User: The target is an OmpH family outer membrane protein from unclassified Flavobacteriales.

Target sequence: MANTFYNWTAILILLFLHFKNYFMLKKCFCLFVFFSIYFCEGQKVAYVDSKYILNNIPEFTSAQEEIEDLSKMWEEEIQNLYLEIEKMYKSYKAEKYLLPEKEKKAFEENIIAREQEVREYQKSLFGPDGKLYKKQREKIEPIQEIIYNAIQEYAEKNRYEIIFDKSSELIMLYSNEDLDISNDILDQLGYNY

Starting minibinder: SSERRRRLEERLAALQAKLAQLQAQLAATPPVESHERFKLEGKIDIVQGLIRKTEFNLRFVPD

Predicted structure:
Amino acid sequence: MANTFYNWTAILILLFLHFKNYFMLKKCFCLFVFFSIYFCEGQKVAYVDSKYILNNIPEFTSAQEEIEDLSKMWEEEIQNLYLEIEKMYKSYKAEKYLLPEKEKKAFEENIIAREQEVREYQKSLFGPDGKLYKKQREKIEPIQEIIYNAIQEYAEKNRYEIIFDKSSELIMLYSNEDLDISNDILDQLGYNY
Amino acid sequence: SSERRRRLEERLAALQAKLAQLQAQLAATPPVESHERFKLEGKIDIVQGLIRKTEFNLRFVPD
Repeated sequence: MANTFYNWTAILILLFLHFKNYFMLKKCFCLFVFFSIYFCEGQKVAYVDSKYILNNIPEFTSAQEEIEDLSKMWEEEIQNLYLEIEKMYKSYKAEKYLLPEKEKKAFEENIIAREQEVREYQKSLFGPDGKLYKKQREKIEPIQEIIYNAIQEYAEKNRYEIIFDKSSELIMLYSNEDLDISNDILDQLGYNY
Repeated sequence: SSERRRRLEERLAALQAKLAQLQAQLAATPPVESHERFKLEGKIDIVQGLIRKTEFNLRFVPD
């Protein structure tokens, strides 16, 4: 009889402990679901127009002006070299009938050598791999690097996962203007727009 | 802007027209006119360089 009574009290204690564990498990599940909802964040993406950003940087405008000024200076320099050669031809034509054959040949060879020097110099400036083209790259590439670094810093600060460049070959059939951070990049760089 | 793009496109078209003109003049210049051919070849090389410069600038103009 005493064992039967204590068995009923042990059963009630076990039922109480089971209910308490069930309630604690339900609380833990609710907290887990709550924290899961709290940590469920969407992907954060944006885009830029790198051409638009570049054209609002005064250093880019100054670089283009410097390249234009160099081009004009080199054009004028080459023009003066052609005038020098023109004078050599005029002198040769005026004097050739008075010169011995050796001196006439030497004069002709000097004109030809000078023409070759000017042609080579001109190609070194305006040729496909000339100083003019190299200068354009040298002035623009550092500015593009500044923009890239600003985008990287902005993405890290604001927890962007991907930033697209609208100026790339990426086809965007629709874009929300609120995702365009181009002006935020210009603000970070301290430029007016 | 569309104005800057328009200016650069007009400049490129003018340079291309100038190139065609100079090439036609060179073709019409006899080989015995070696100094005149030298001057025309020089002008052609400069204009080709200016075309390359203008094409490079157009790469960075917004659409």

All structures and binding outcomes here are computed predictions, not measurements.

The first design is F60→Q. The binder's F60 rests against target L54, F60 and I140, with a backbone hydrogen bond to N55. What is the expected binding outcome?

Advisor: Likely improved, so this becomes the incumbent. Glutamine keeps those contacts except I140 and adds a hydrogen bond to target Q144. A polar tip may suit the edge of this hydrophobic patch.

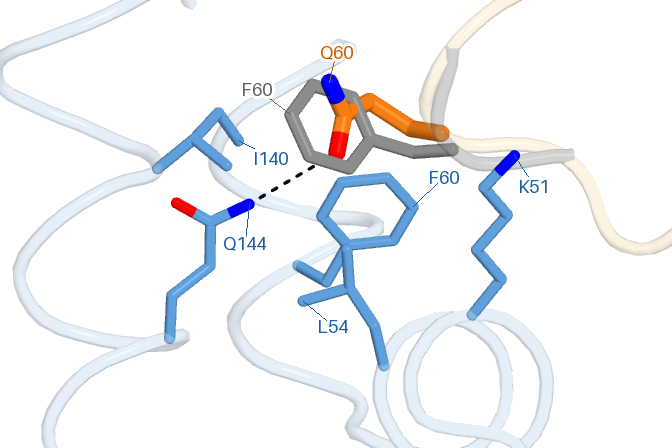
F60→Q near target L54, F60, I140 and Q144, with the old side chain gray, the new one orange and target residues blue. Each close-up shows one of several predicted models, with close polar atoms joined by dashes; a bond that most other predictions lack is treated as absent in the text.

User: Which way does binding move with R4→Y and F56→L? R4 grazes target N55, while F56 lies against Q136, R137 and I140.

Advisor: Sharply downward, by prediction. The binder adopts a different pose, with Y4 against target Q79 and L56 lacking any stable contact. The aromatic ring at 56 may have helped seat the helix, but either mutation could be responsible.

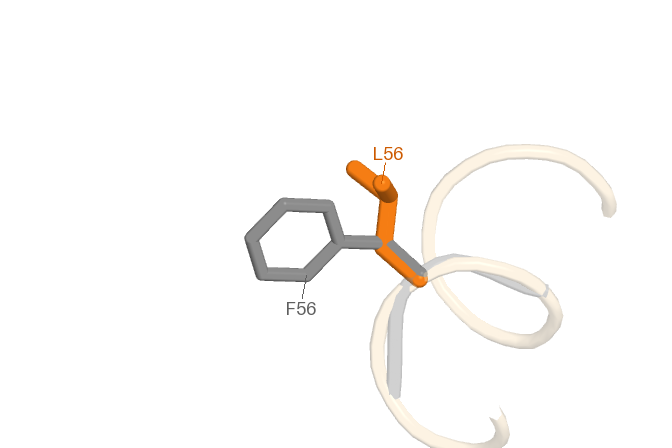
F56→L, with the old binder laid onto the new pose and no target residue near enough to draw.

User: How does predicted affinity change with G49→L and N57→L? G49 just brushes target F126 and L132, and N57 hydrogen-bonds to Q136.

Advisor: It falls steeply, and the binder cannot be placed reliably. Leucine may crowd the target at 49, and cannot make the side-chain hydrogen bond at 57. The two effects are not separated.

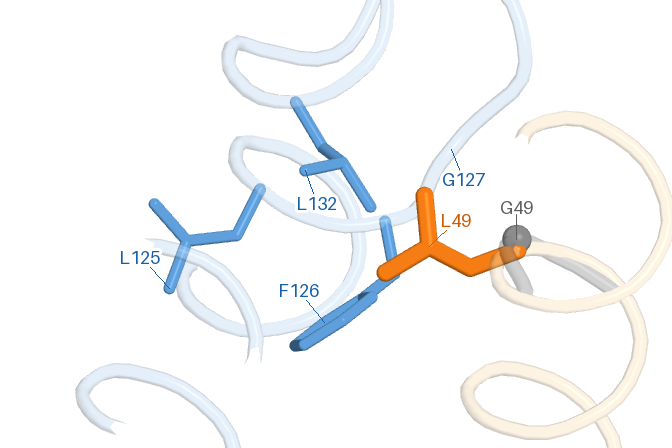
G49→L laid onto the earlier pose, near target L125, F126, G127 and L132.

User: Would ordering H35→I with R59→Y give me a better binder? H35 hydrogen-bonds to target E86 and E115 and touches Y89; R59's backbone bonds to K51.

Advisor: No, a much worse one is predicted. I35 retains only Y89, while Y59 keeps the backbone bond and leans on K51. Losing the glutamate contacts without replacing them may hurt, though tyrosine could share the blame.

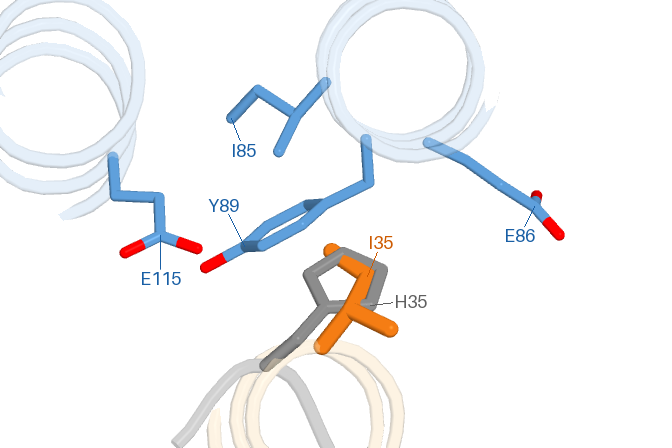
H35→I near target I85, E86, Y89 and E115.

User: Do L50→F and R59→K favour binding? L50 sits against target E75, and R59 has that backbone bond to K51.

Advisor: They are predicted to disfavour it. F50 adds contact with target F126 and K59 keeps the bond, but binder N57 loses its hydrogen bond to Q136. The larger ring might nudge the helix, although neither mutation is isolated.

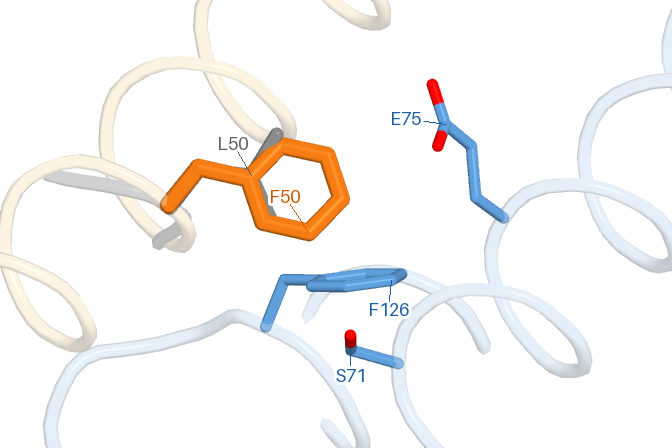
L50→F near target S71, E75 and F126.

User: What is expected of R52→Y with K53→G? R52 bonds to the backbone of target F126 and touches P128. K53 forms a salt bridge with E68, contacts S71, L132 and Q136, and bonds to Q136 through its backbone.

Advisor: Binding is likely severely impaired, and no dependable pose emerges. Glycine removes a long packing side chain and tends to destabilize helices, while tyrosine may not reproduce arginine's hydrogen bond. Either could matter.

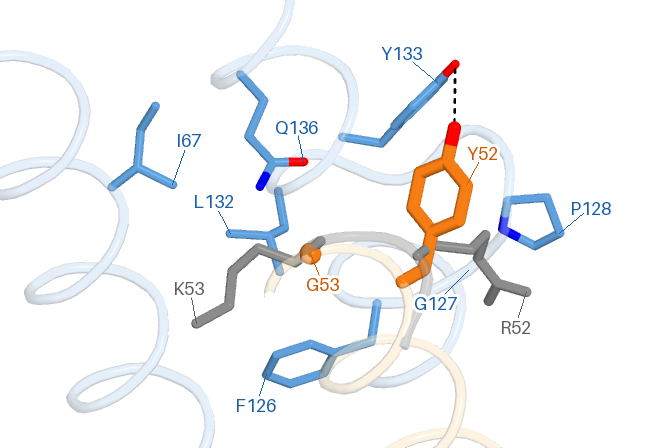
R52→Y and K53→G near target F126, P128, L132 and Q136.

User: Which direction does binding take with H35→F and K53→M? H35 meets target E86, E115 and Y89, while K53 meets E68, S71, L132 and Q136.

Advisor: Upward in the prediction, and both mutations enter the incumbent. F35 nestles against target I85, E86 and Y89. M53 gives up E68 and S71 but keeps L132 and Q136. Elsewhere, binder N57 gains a hydrogen bond to Q64 and K39 loses its salt bridge with E86. Better hydrophobic packing may outweigh the lost polar contacts, but this design cannot apportion the credit.

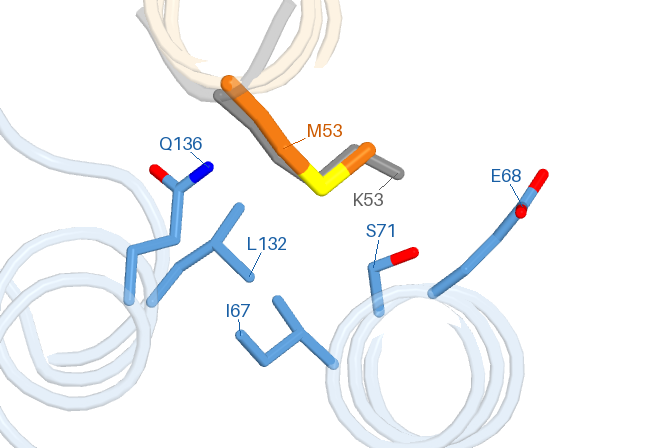
K53→M near target E68, S71, L132 and Q136.

User: Describe the change in predicted affinity from F38→A and Q60→H. F38 sits among target Y82, I85, E115, V118 and R119. Q60 touches target F60 and makes a backbone bond to N55.

Advisor: Predicted affinity falls. A38 only skims Y82, E115 and R119, whereas H60 keeps glutamine's contacts and adds L54 and a hydrogen bond to Q144. The space vacated by phenylalanine is the likelier cause.

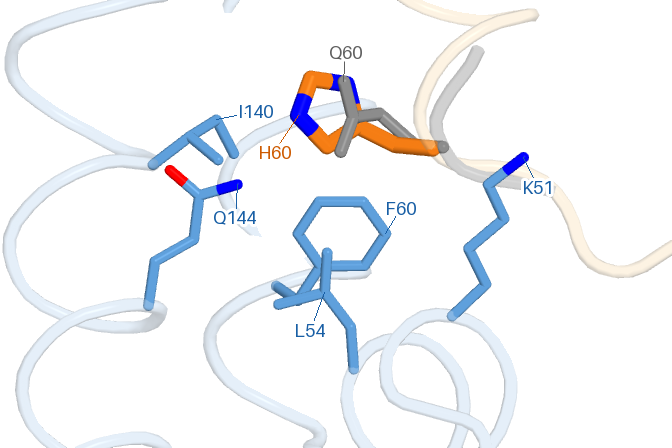
Q60→H near target L54, F60, I140 and Q144.

User: Would K43→Q be a better binder to order? K43 makes only glancing contact with target Y82.

Advisor: No, it is predicted to be equivalent, so the incumbent stays. Glutamine is just as marginal against Y82, suggesting that the charge here matters little.

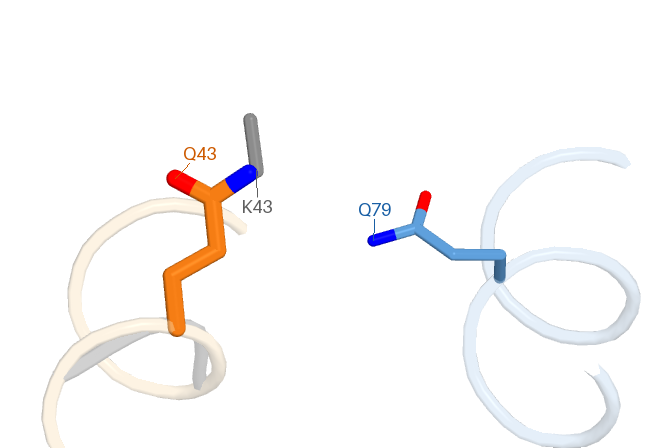
K43→Q near target Q79.

User: Does K43→Q together with D45→V favour binding? K43 grazes target Y82, and D45 grazes Q122 and F126.

Advisor: The pair is predicted to favour it and is carried forward. Q43 remains peripheral, while V45 settles against target F126. Binder S34 gains a hydrogen bond to Y89, though E41's salt bridge with R119 and the contacts of G42 and I46 with Q122 disappear. Since K43→Q alone is neutral, valine probably supplies the gain, suiting an aromatic neighbour better than a carboxylate does.

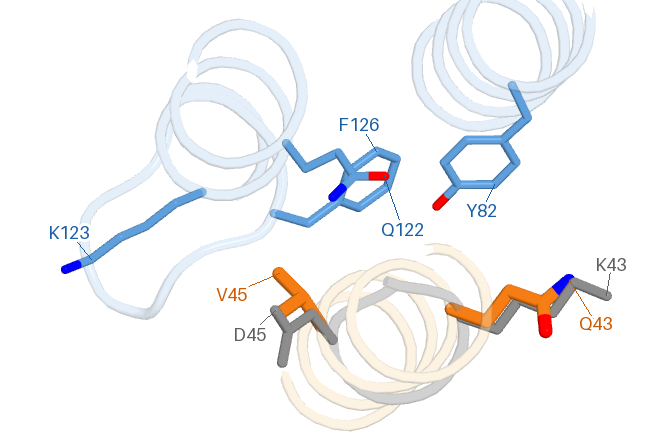
D45→V and K43→Q near target Y82, Q122, K123 and F126.

User: What is the outlook for G49→M? The glycine lightly touches target F126 and L132.

Advisor: Binding is likely impaired. Methionine reaches target F126, P128 and Y133, but binder R52 loses its packing against P128 and shifts its hydrogen bond from F126's backbone to P128's. The salt bridge from binder R11 to E68 also goes. Added bulk seems to disrupt a close fit.

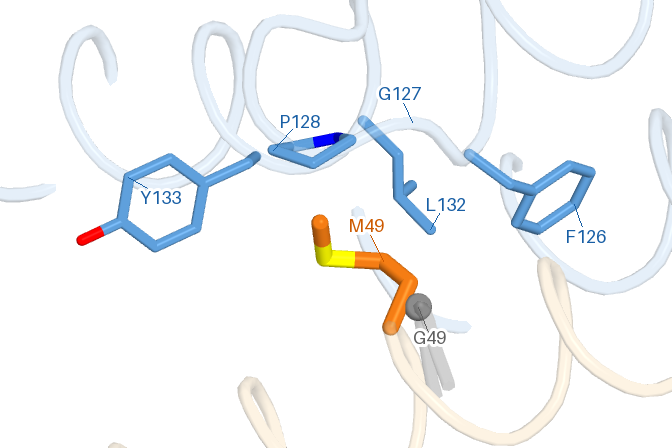
G49→M near target F126, P128, L132 and Y133.

User: Where does binding go with the reversion M53→K? M53 contacts target L132 and Q136, with a backbone bond to Q136.

Advisor: Nowhere; the prediction stays about flat, and methionine remains. Lysine keeps those contacts and restores the salt bridge with E68, while binder Q60 regains its bond to Q144. Either long side chain apparently serves, which points to F35 as the source of the earlier paired gain.

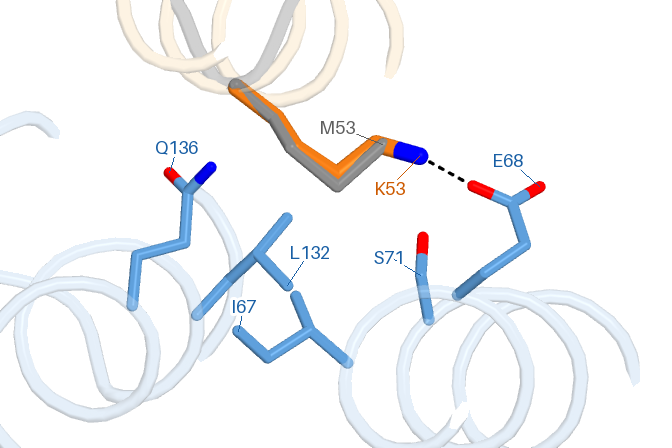
M53→K near target E68, L132 and Q136.

User: What happens to predicted affinity with R4→Q? In the incumbent, R4 hydrogen-bonds to target Q64.

Advisor: It holds roughly steady, and R4 stays. Glutamine bonds to target N55 instead, apparently an even trade of polar partners.

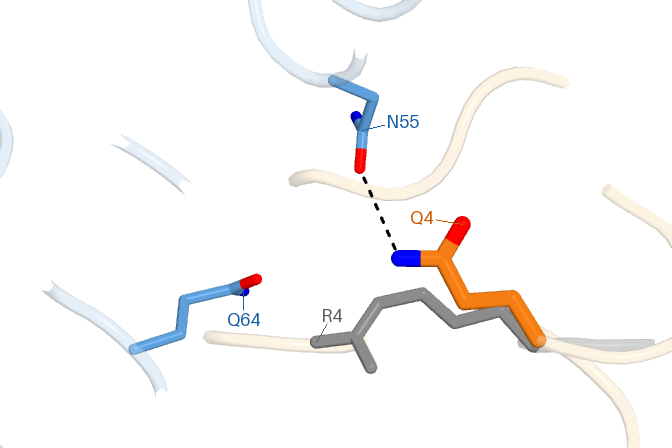
R4→Q near target N55 and Q64.

User: Would ordering F38→S with M53→N improve on the incumbent? F38 contacts target Y82, I85, E115, V118 and R119, and M53 contacts L132 and Q136.

Advisor: No, a worse binder is predicted. S38 hydrogen-bonds to R119 and N53 to Q136, but both lose their packing, even as binder F35 extends to Y82 and E115. Short polar side chains seem poor replacements for that nonpolar surface, though each mutation's share is unknown.

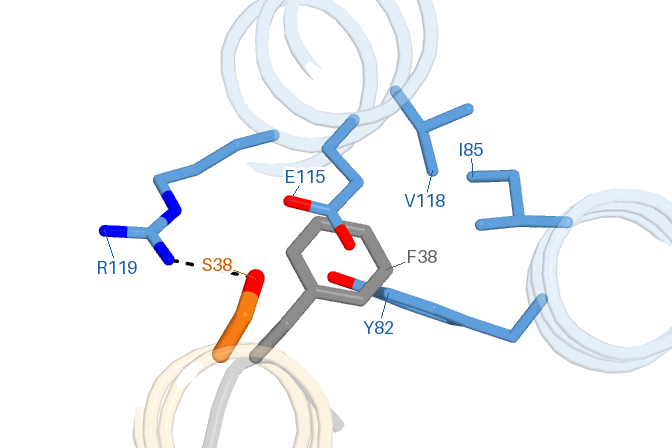
F38→S near target Y82, I85, E115, V118 and R119.

User: Does G49→Y favour binding or disfavour it? G49 has only its faint contact with target F126 and L132.

Advisor: It strongly disfavours it in the prediction. Tyrosine presses against target F126, L132 and Y133, while binder R52 loses F126 and P128, and M53 loses L132. As with methionine, a bulky side chain appears to displace useful neighbours.

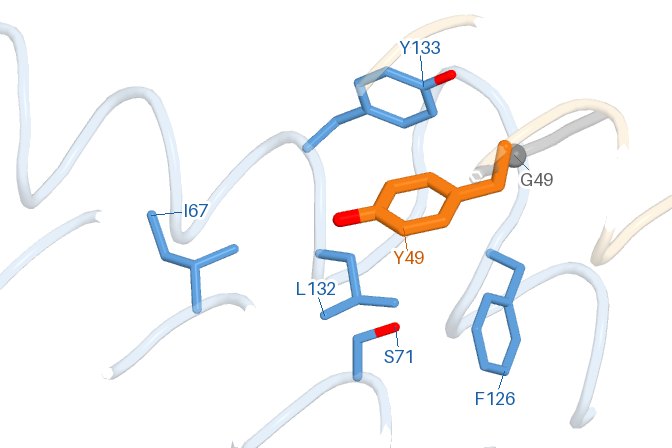
G49→Y near target F126, L132 and Y133.

User: Which design is best overall, and what does this target want?

Advisor: The best carries H35→F, K43→Q, D45→V, K53→M and F60→Q. It is predicted to bind far better than the start, with a confidently modelled interface.

Final sequence: SSERRRRLEERLAALQAKLAQLQAQLAATPPVESFERFKLEGQIVIVQGLIRMTEFNLRQVPD

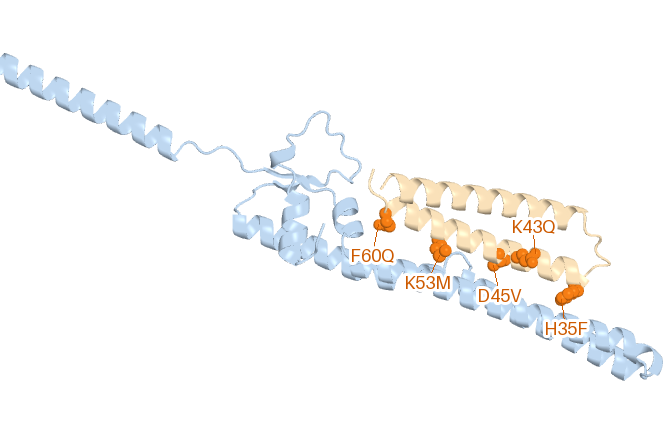
The final complex, with the target pale blue, the binder pale orange and side chains that differ from the start as orange spheres.

The predictions favour an interface carried mainly by the binder's second helix. Aromatic rings at 35 and 38 cover the target patch around Y82, I85 and Y89, and aliphatic residues at 45 and 46 meet target F126. Position 53 suits a long side chain, methionine or lysine, against target L132 and Q136. At 60, glutamine is preferred to phenylalanine.

Binder R52, F56 and N57 look worth keeping for their contacts with the target's F126–P128 stretch, Q136 and I140, although each is changed only in a pair. Positions 4 and 43 tolerate glutamine.

The predictions argue against shrinking 38 or 53, again on paired evidence, and most clearly against bulk at 49, where glycine seems to let the helix lie close to the target.